Scientist: The target is Armadillo repeat-containing protein 1 from Meleagris gallopavo: MNSTMSEEPDALSVVNQLRDLAADPLNRRAIVQDQGCLPGLILFLDHPSPPVVHSALLALRYLAECRANREKMKGELGMMLSLQNVIQK

The starting antibody Fv, numbered sequentially along its heavy (HC) and light (LC) chains, is: VH: QVQLQQSGPGLVKPSQTLSLTCGISGDSVSSTGSIWNWLRQSPSRGLEWLGRTFYYSSWNNDYAVSMKSRITINPDTSRNQFSLQLNSVTPEDTAVYYCARGKSIEGFPIFFALDVWGRGTLVTVSS VL: QSVLTQPPSASGTPGQRVTISCSGSSSLVRIAGVNWYQQVPGKPPKLLIYYNSNRPSGVSDRFSGSKSGTSASLAISGLQSEDEADYYCEAYDLSLKTVVFGGGTKLTVL

A model of the two together, with the target as the first chain:
Amino acid sequence: MNSTMSEEPDALSVVNQLRDLAADPLNRRAIVQDQGCLPGLILFLDHPSPPVVHSALLALRYLAECRANREKMKGELGMMLSLQNVIQK
Amino acid sequence: QVQLQQSGPGLVKPSQTLSLTCGISGDSVSSTGSIWNWLRQSPSRGLEWLGRTFYYSSWNNDYAVSMKSRITINPDTSRNQFSLQLNSVTPEDTAVYYCARGKSIEGFPIFFALDVWGRGTLVTVSS
Amino acid sequence: QSVLTQPPSASGTPGQRVTISCSGSSSLVRIAGVNWYQQVPGKPPKLLIYYNSNRPSGVSDRFSGSKSGTSASLAISGLQSEDEADYYCEAYDLSLKTVVFGGGTKLTVL
């Protein structure tokens, strides 16, 4: 009688949702404080689909606008370099 | 294939601590991407989420705002189970209690759904 | 503030299409995606739809989900007597770190 999740939603759909949530200043602190969101967004920077990478970068850029997030985001290895390289394109 | 086995007493006196255990088969309590939840259901309150525990780089707990002063959810990796303790119970805590596995979507713990449920345990709080 | 609103009841006749609505605040309905659960009396809830529109393995394609703005909808096509159950929507409130369920909709098959 169990129903099991056998298909993942499209990665673009998920990262776009995170981008839209991050665009609201009221959500930025909570998103970064979640243990999985920041590492997951950083992993999506290596995704083969350019729209996924672009949406992950926008999400990260929104999150960085919150001063309270700055210390934790600096602690993620390589994240700031990835943001600068891709956003400048 | 994942199954949840609930155990614990069905009768608890007011002011005591309600304790339930959920055993896991077919998955690991420490598996990244699995989120371990307790819920309850009563005619007056409907279906109510109590909290969760999960391993994502480290152990994490989230509790419903209404419950967080009284609730503890603990994983036990050696027994592959997780527990609920609810302190200072009253008759309003009478409900069917469920454990449930949440599965994260694309690795984000804020996107998950409860895809495996225990059978439920009726807990009555009465003198 | 953390409320998902469903109609308390819905009904239809066999073969009809029935929809059940779920509405909430913008921050709630848009944040985590909406999940749907079916509960037959005497049994635990069963996942029916996850992340707005995805159907788990073992769930009939007569069930479909959608979301628009702050409202989500569950549709049941080709209504059958075994669809008579309670239906719950659910979403994660990010700001409160709390899972929120709707009040449930009792579906009666006439």

All structures and binding changes here come from computer predictions, not laboratory measurements.

The first mutant is HC I105L + LC K97Q. HC I105, in CDR-H3, rests on target M5 and P9, while LC K97 grazes target Q33. What happens?

Colleague: It is inferior by the score, so the starting design remains the parent. The model cannot place it reliably, leaving no contacts to explain which swap matters.

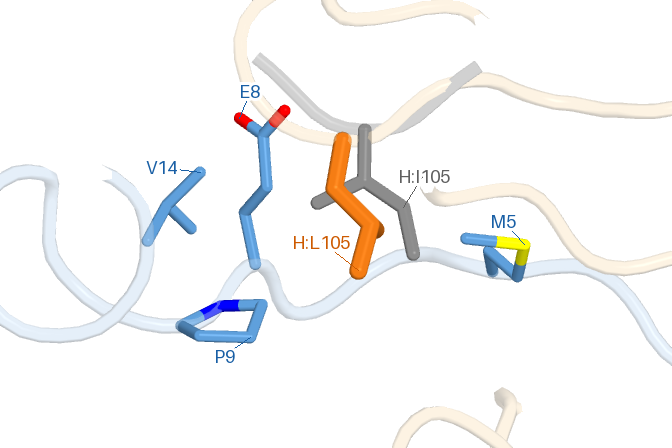
HC I105L near target M5, E8, P9 and V14, with the old side chain gray, the new one orange and target residues blue. The close-ups each come from a single predicted structure, whose polar contacts are dashed; the description keeps to bonds found in a majority of the models.

Scientist: Next is HC P109Y + LC I31R. The proline lies against target G36. The CDR-L1 isoleucine touches target L21, and its backbone hydrogen-bonds to target Q17.

Colleague: This outperforms the parent in silico and replaces it. LC R31 keeps both contacts and adds a salt bridge to target D24, while HC Y109 only brushes target D34 and G36. The charge pairing may help, but neither swap is tested alone.

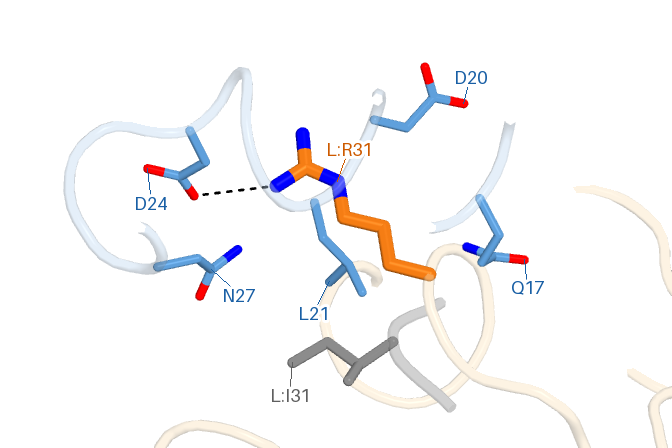
LC I31R among target Q17, D20, L21, D24 and N27.

Scientist: What about HC Y56N? That CDR-H2 tyrosine leans on target Q35 and G36.

Colleague: The score is about level, and the parent stays. Asparagine hydrogen-bonds to the backbone of target Q35, perhaps making up for the lost ring packing.

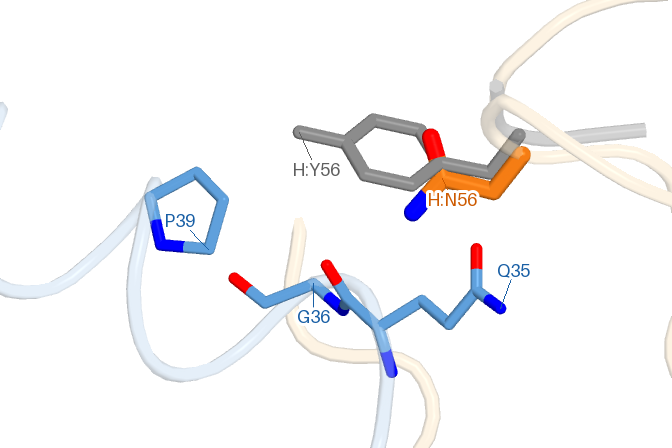
HC Y56N beside target Q35, G36 and P39.

Scientist: And HC S104E + LC Y51V? The serine just reaches target E8. The CDR-L2 tyrosine covers target P9, S13 and V14 and hydrogen-bonds to the S13 backbone.

Colleague: The pair is expected to hurt and is dropped. No dependable pose emerges, so I can only speculate: glutamate could repel target E8, and valine lacks tyrosine's reach and hydroxyl.

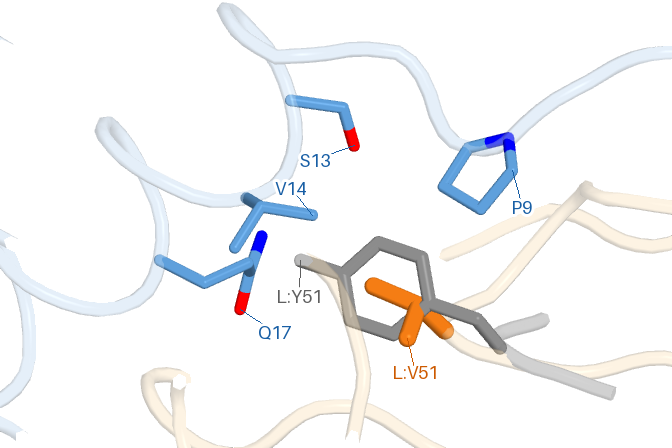
LC Y51V with target P9, S13, V14 and Q17.

Scientist: HC E106Y changes a CDR-H3 glutamate that touches target E8, V14 and F44, with a backbone hydrogen bond to E8 and its charge close to that residue's.

Colleague: It is predicted to bind much more tightly and becomes the parent. Tyrosine keeps that bond and packing, spreads onto target P9 and A11, and hydrogen-bonds to their backbones. It probably both relieves charge repulsion and fills a largely nonpolar patch.

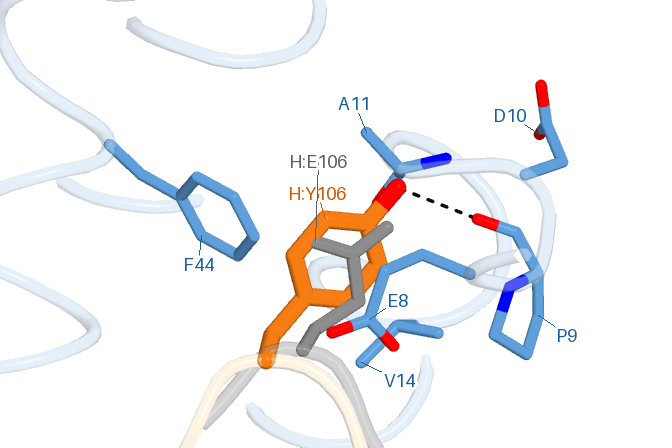
HC E106Y amid target E8, P9, D10, A11, V14 and F44.

Scientist: How does HC Y56H + LC S57D fare? HC Y56 still meets target Q35 and G36, and LC S57 hydrogen-bonds with target T4.

Colleague: Essentially unchanged by the score, so we keep the parent. Histidine touches target Q35 and bonds to its backbone. Aspartate retains the backbone pairing with target T4 but trades the other bonds there for one to target S6. These look like even exchanges.

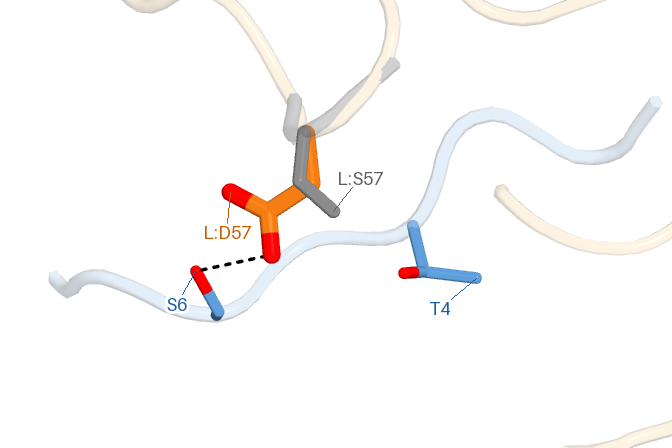
LC S57D next to target T4 and S6.

Scientist: Then LC A32L, where the CDR-L1 alanine hardly reaches target Q17?

Colleague: It ties in silico and is not kept. Leucine settles against target L21, but LC K67 loses a hydrogen bond to target Q17, possibly cancelling the gain.

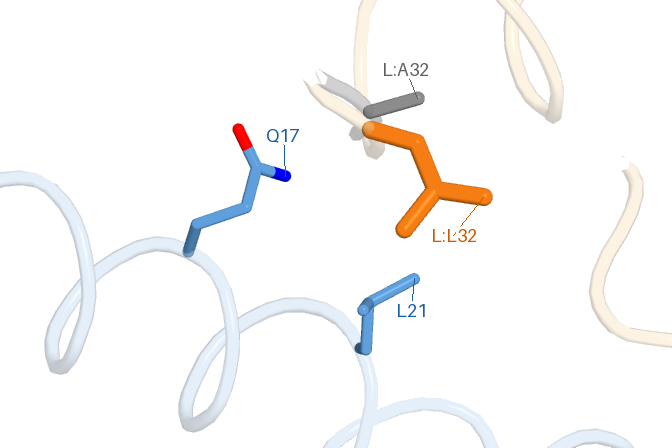
LC A32L near target Q17 and L21.

Scientist: Now HC F108P. This CDR-H3 phenylalanine nestles among target V14, L18, C37, G40 and F44.

Colleague: That is far inferior by the score, and the parent stands. Proline reaches only target G36 and C37. It probably leaves the hydrophobic patch uncovered with nothing to compensate, and its constrained backbone may distort the loop.

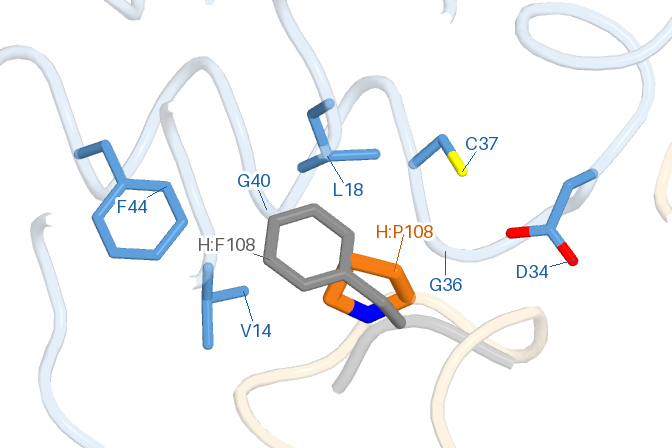
HC F108P with target V14, L18, D34, G36, C37, G40 and F44.

Scientist: What of HC F108R + LC Y51L? These replace the same phenylalanine and the tyrosine on target P9, V14 and the S13 backbone.

Colleague: The mutant is predicted to bind much more weakly, so it is discarded. Arginine contacts target D34 instead, leucine shifts to target Q17, and HC Y106 loses its hold on target E8. A charge probably suits the nonpolar patch poorly, though either swap could drive the rearrangement.

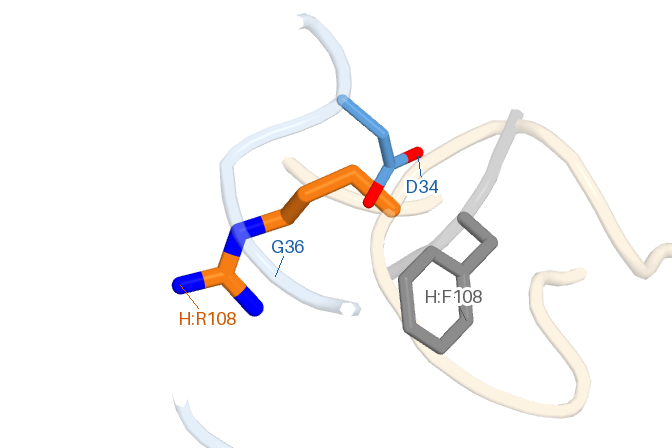
HC F108R near target D34 and G36, with the old binder laid onto the new pose.

Scientist: HC N60Q lengthens a CDR-H2 side chain that skims target Q35. Does it matter?

Colleague: The prediction hardly moves, and the parent remains. Glutamine makes the same glancing contact, suggesting that this position contributes little.

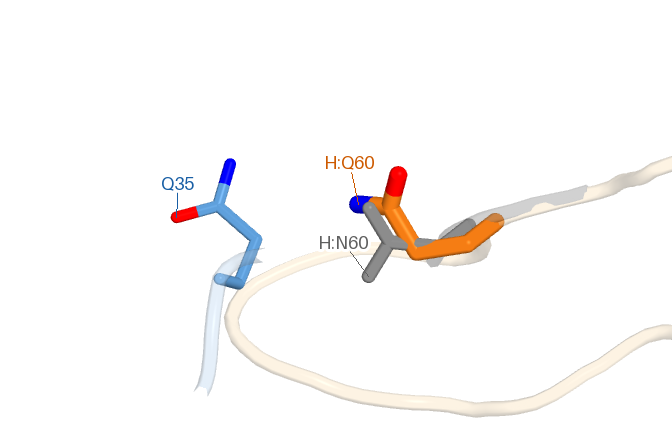
HC N60Q beside target Q35.

Scientist: And LC R31Y? The arginine has the salt bridge to target D24, packing against target L21 and a backbone bond to target Q17.

Colleague: It is comparable by the score, so arginine stays. Tyrosine gives up the bridge and the bond but lies against target D20 and L21. The salt bridge therefore seems replaceable, and covering L21 may be what these side chains have in common.

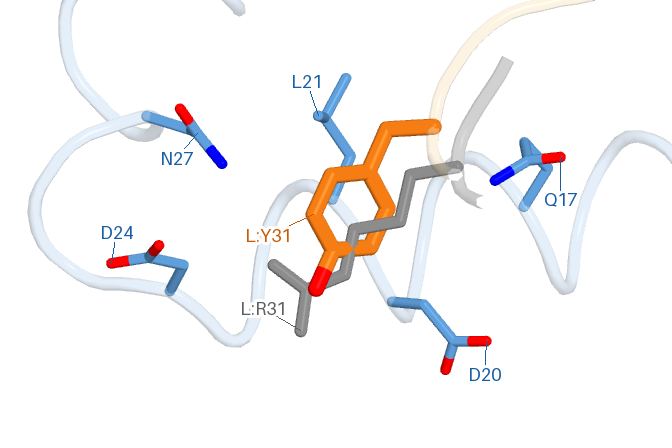
LC R31Y among target Q17, D20, L21, D24 and N27.

Scientist: Next, HC Y106N. The tyrosine spans target E8, P9, A11, V14 and F44, with hydrogen bonds to the first three.

Colleague: It underperforms badly in silico, and tyrosine is retained. Asparagine keeps the backbone bond to target E8 but packs only against E8 and V14. Since it is also neutral, removing glutamate's charge seems insufficient to explain tyrosine's advantage; the ring's coverage and backbone bonding probably matter.

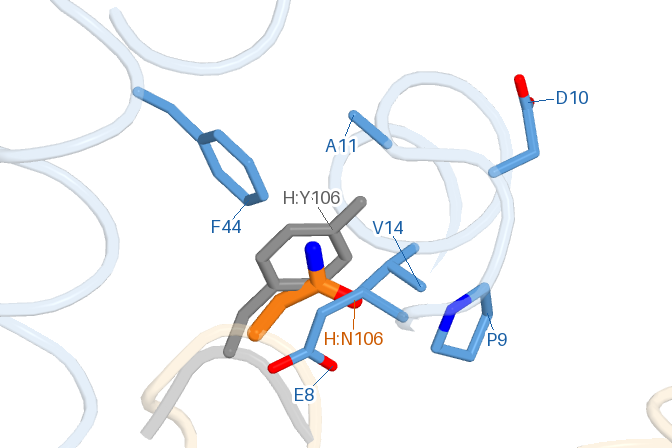
HC Y106N amid target E8, P9, D10, A11, V14 and F44.

Scientist: What about LC N54F + LC L94V? The asparagine touches target P9, and the CDR-L3 leucine meets target N27, A30 and I31.

Colleague: Together they are expected to hurt, so neither is kept. Phenylalanine adds target E7, while the shorter valine touches target L21 and A30, losing N27 and I31. HC Y106 also loses its bond to target E8. Those losses may outweigh the new contacts, but I cannot separate the swaps.

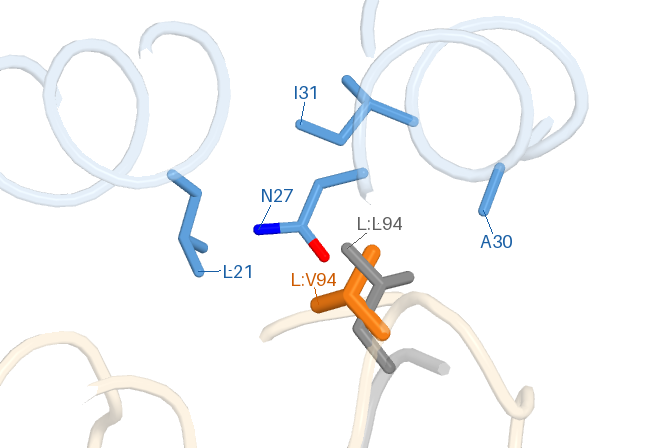
LC L94V near target L21, N27, A30 and I31.

Scientist: Now HC N60Q + HC F108T + HC I110L + HC F111L. HC N60 skims target Q35, and HC F108 covers the patch around target V14, L18 and F44. HC I110 touches target D34 and C37, and HC F111 lies on target V14, Q17, L18 and L21.

Colleague: This is superior by the score and becomes the parent. HC T108 touches only target C37, HC L111 makes slight contact, and HC Q60 has no stable partner. However, HC L110 now reaches target L18, L21, Q35 and C37. HC Y109 pairs backbones with target Q35, and HC R52 hydrogen-bonds to that residue too. The loop seems to repack in a way that compensates for both lost rings. No single swap can take credit, though HC N60Q alone was neutral.

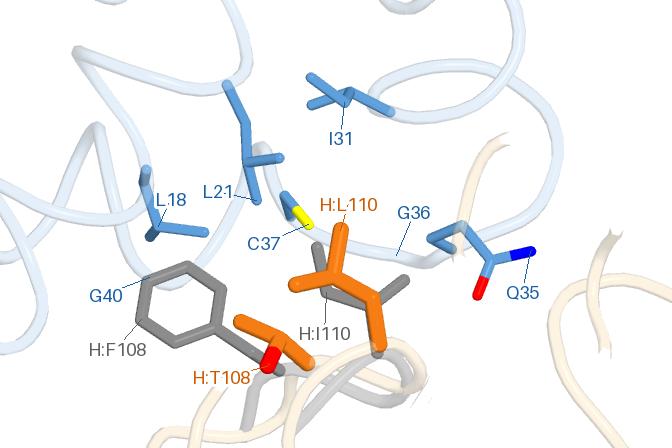
HC F108T and HC I110L with target L18, L21, I31, Q35, G36, C37 and G40.

Scientist: And HC R52K + LC P56S? The CDR-H2 arginine bonds to target Q35, and the CDR-L2 proline rests on target S3 and T4.

Colleague: They are predicted to bind far more weakly, so the parent holds. Serine bonds to the backbone of target T4, but lysine finds no lasting contact. HC Y109 also loses target Q35, and HC T108 loses target C37. Arginine may support that arrangement, although losing the proline could contribute too.

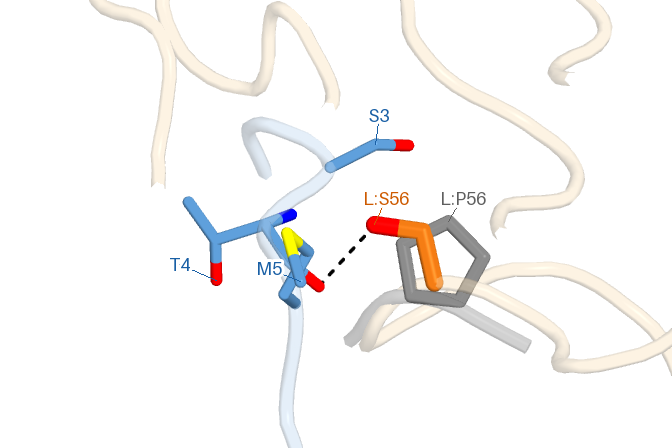
LC P56S beside target S3, T4 and M5.

Scientist: Which design is best overall?

Colleague: The one carrying HC N60Q + HC E106Y + HC F108T + HC P109Y + HC I110L + HC F111L + LC I31R. It far outperforms the start in silico, with a confidently modelled interface: VH: QVQLQQSGPGLVKPSQTLSLTCGISGDSVSSTGSIWNWLRQSPSRGLEWLGRTFYYSSWQNDYAVSMKSRITINPDTSRNQFSLQLNSVTPEDTAVYYCARGKSIYGTYLLFALDVWGRGTLVTVSS VL: QSVLTQPPSASGTPGQRVTISCSGSSSLVRRAGVNWYQQVPGKPPKLLIYYNSNRPSGVSDRFSGSKSGTSASLAISGLQSEDEADYYCEAYDLSLKTVVFGGGTKLTVL

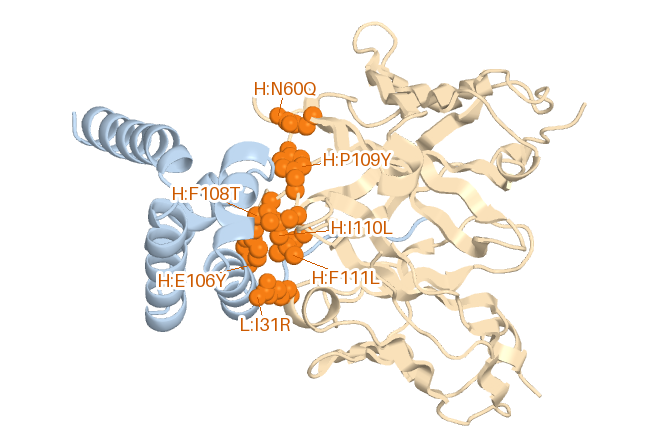
The final complex, with the target pale blue, the binder pale orange and side chains that differ from the start as orange spheres.

Scientist: So what does this target want from a binder?

Colleague: Most clearly, the predictions favor tyrosine at HC 106, covering target P9, A11, V14 and F44 and bonding to nearby backbone. They also favor hydrophobic cover around target L18 and C37, from HC F108 or from HC L110 in the repacked loop. In that loop, HC Y109 and HC R52 offer hydrogen bonds to target Q35.

The best design holds the target's N-terminal stretch with HC I105, LC Y50, LC Y51 and LC P56, and reaches target I31 with LC L94. Keeping these nonpolar and aromatic side chains looks prudent, though LC Y50 is untested and the others change only in pairs. LC 31 accepts arginine or tyrosine against target L21, while HC 56, HC 60 and LC 32 appear tolerant.

The predictions argue against an acidic or small polar residue at HC 106, and against giving up the HC F108 ring without compensating packing nearby.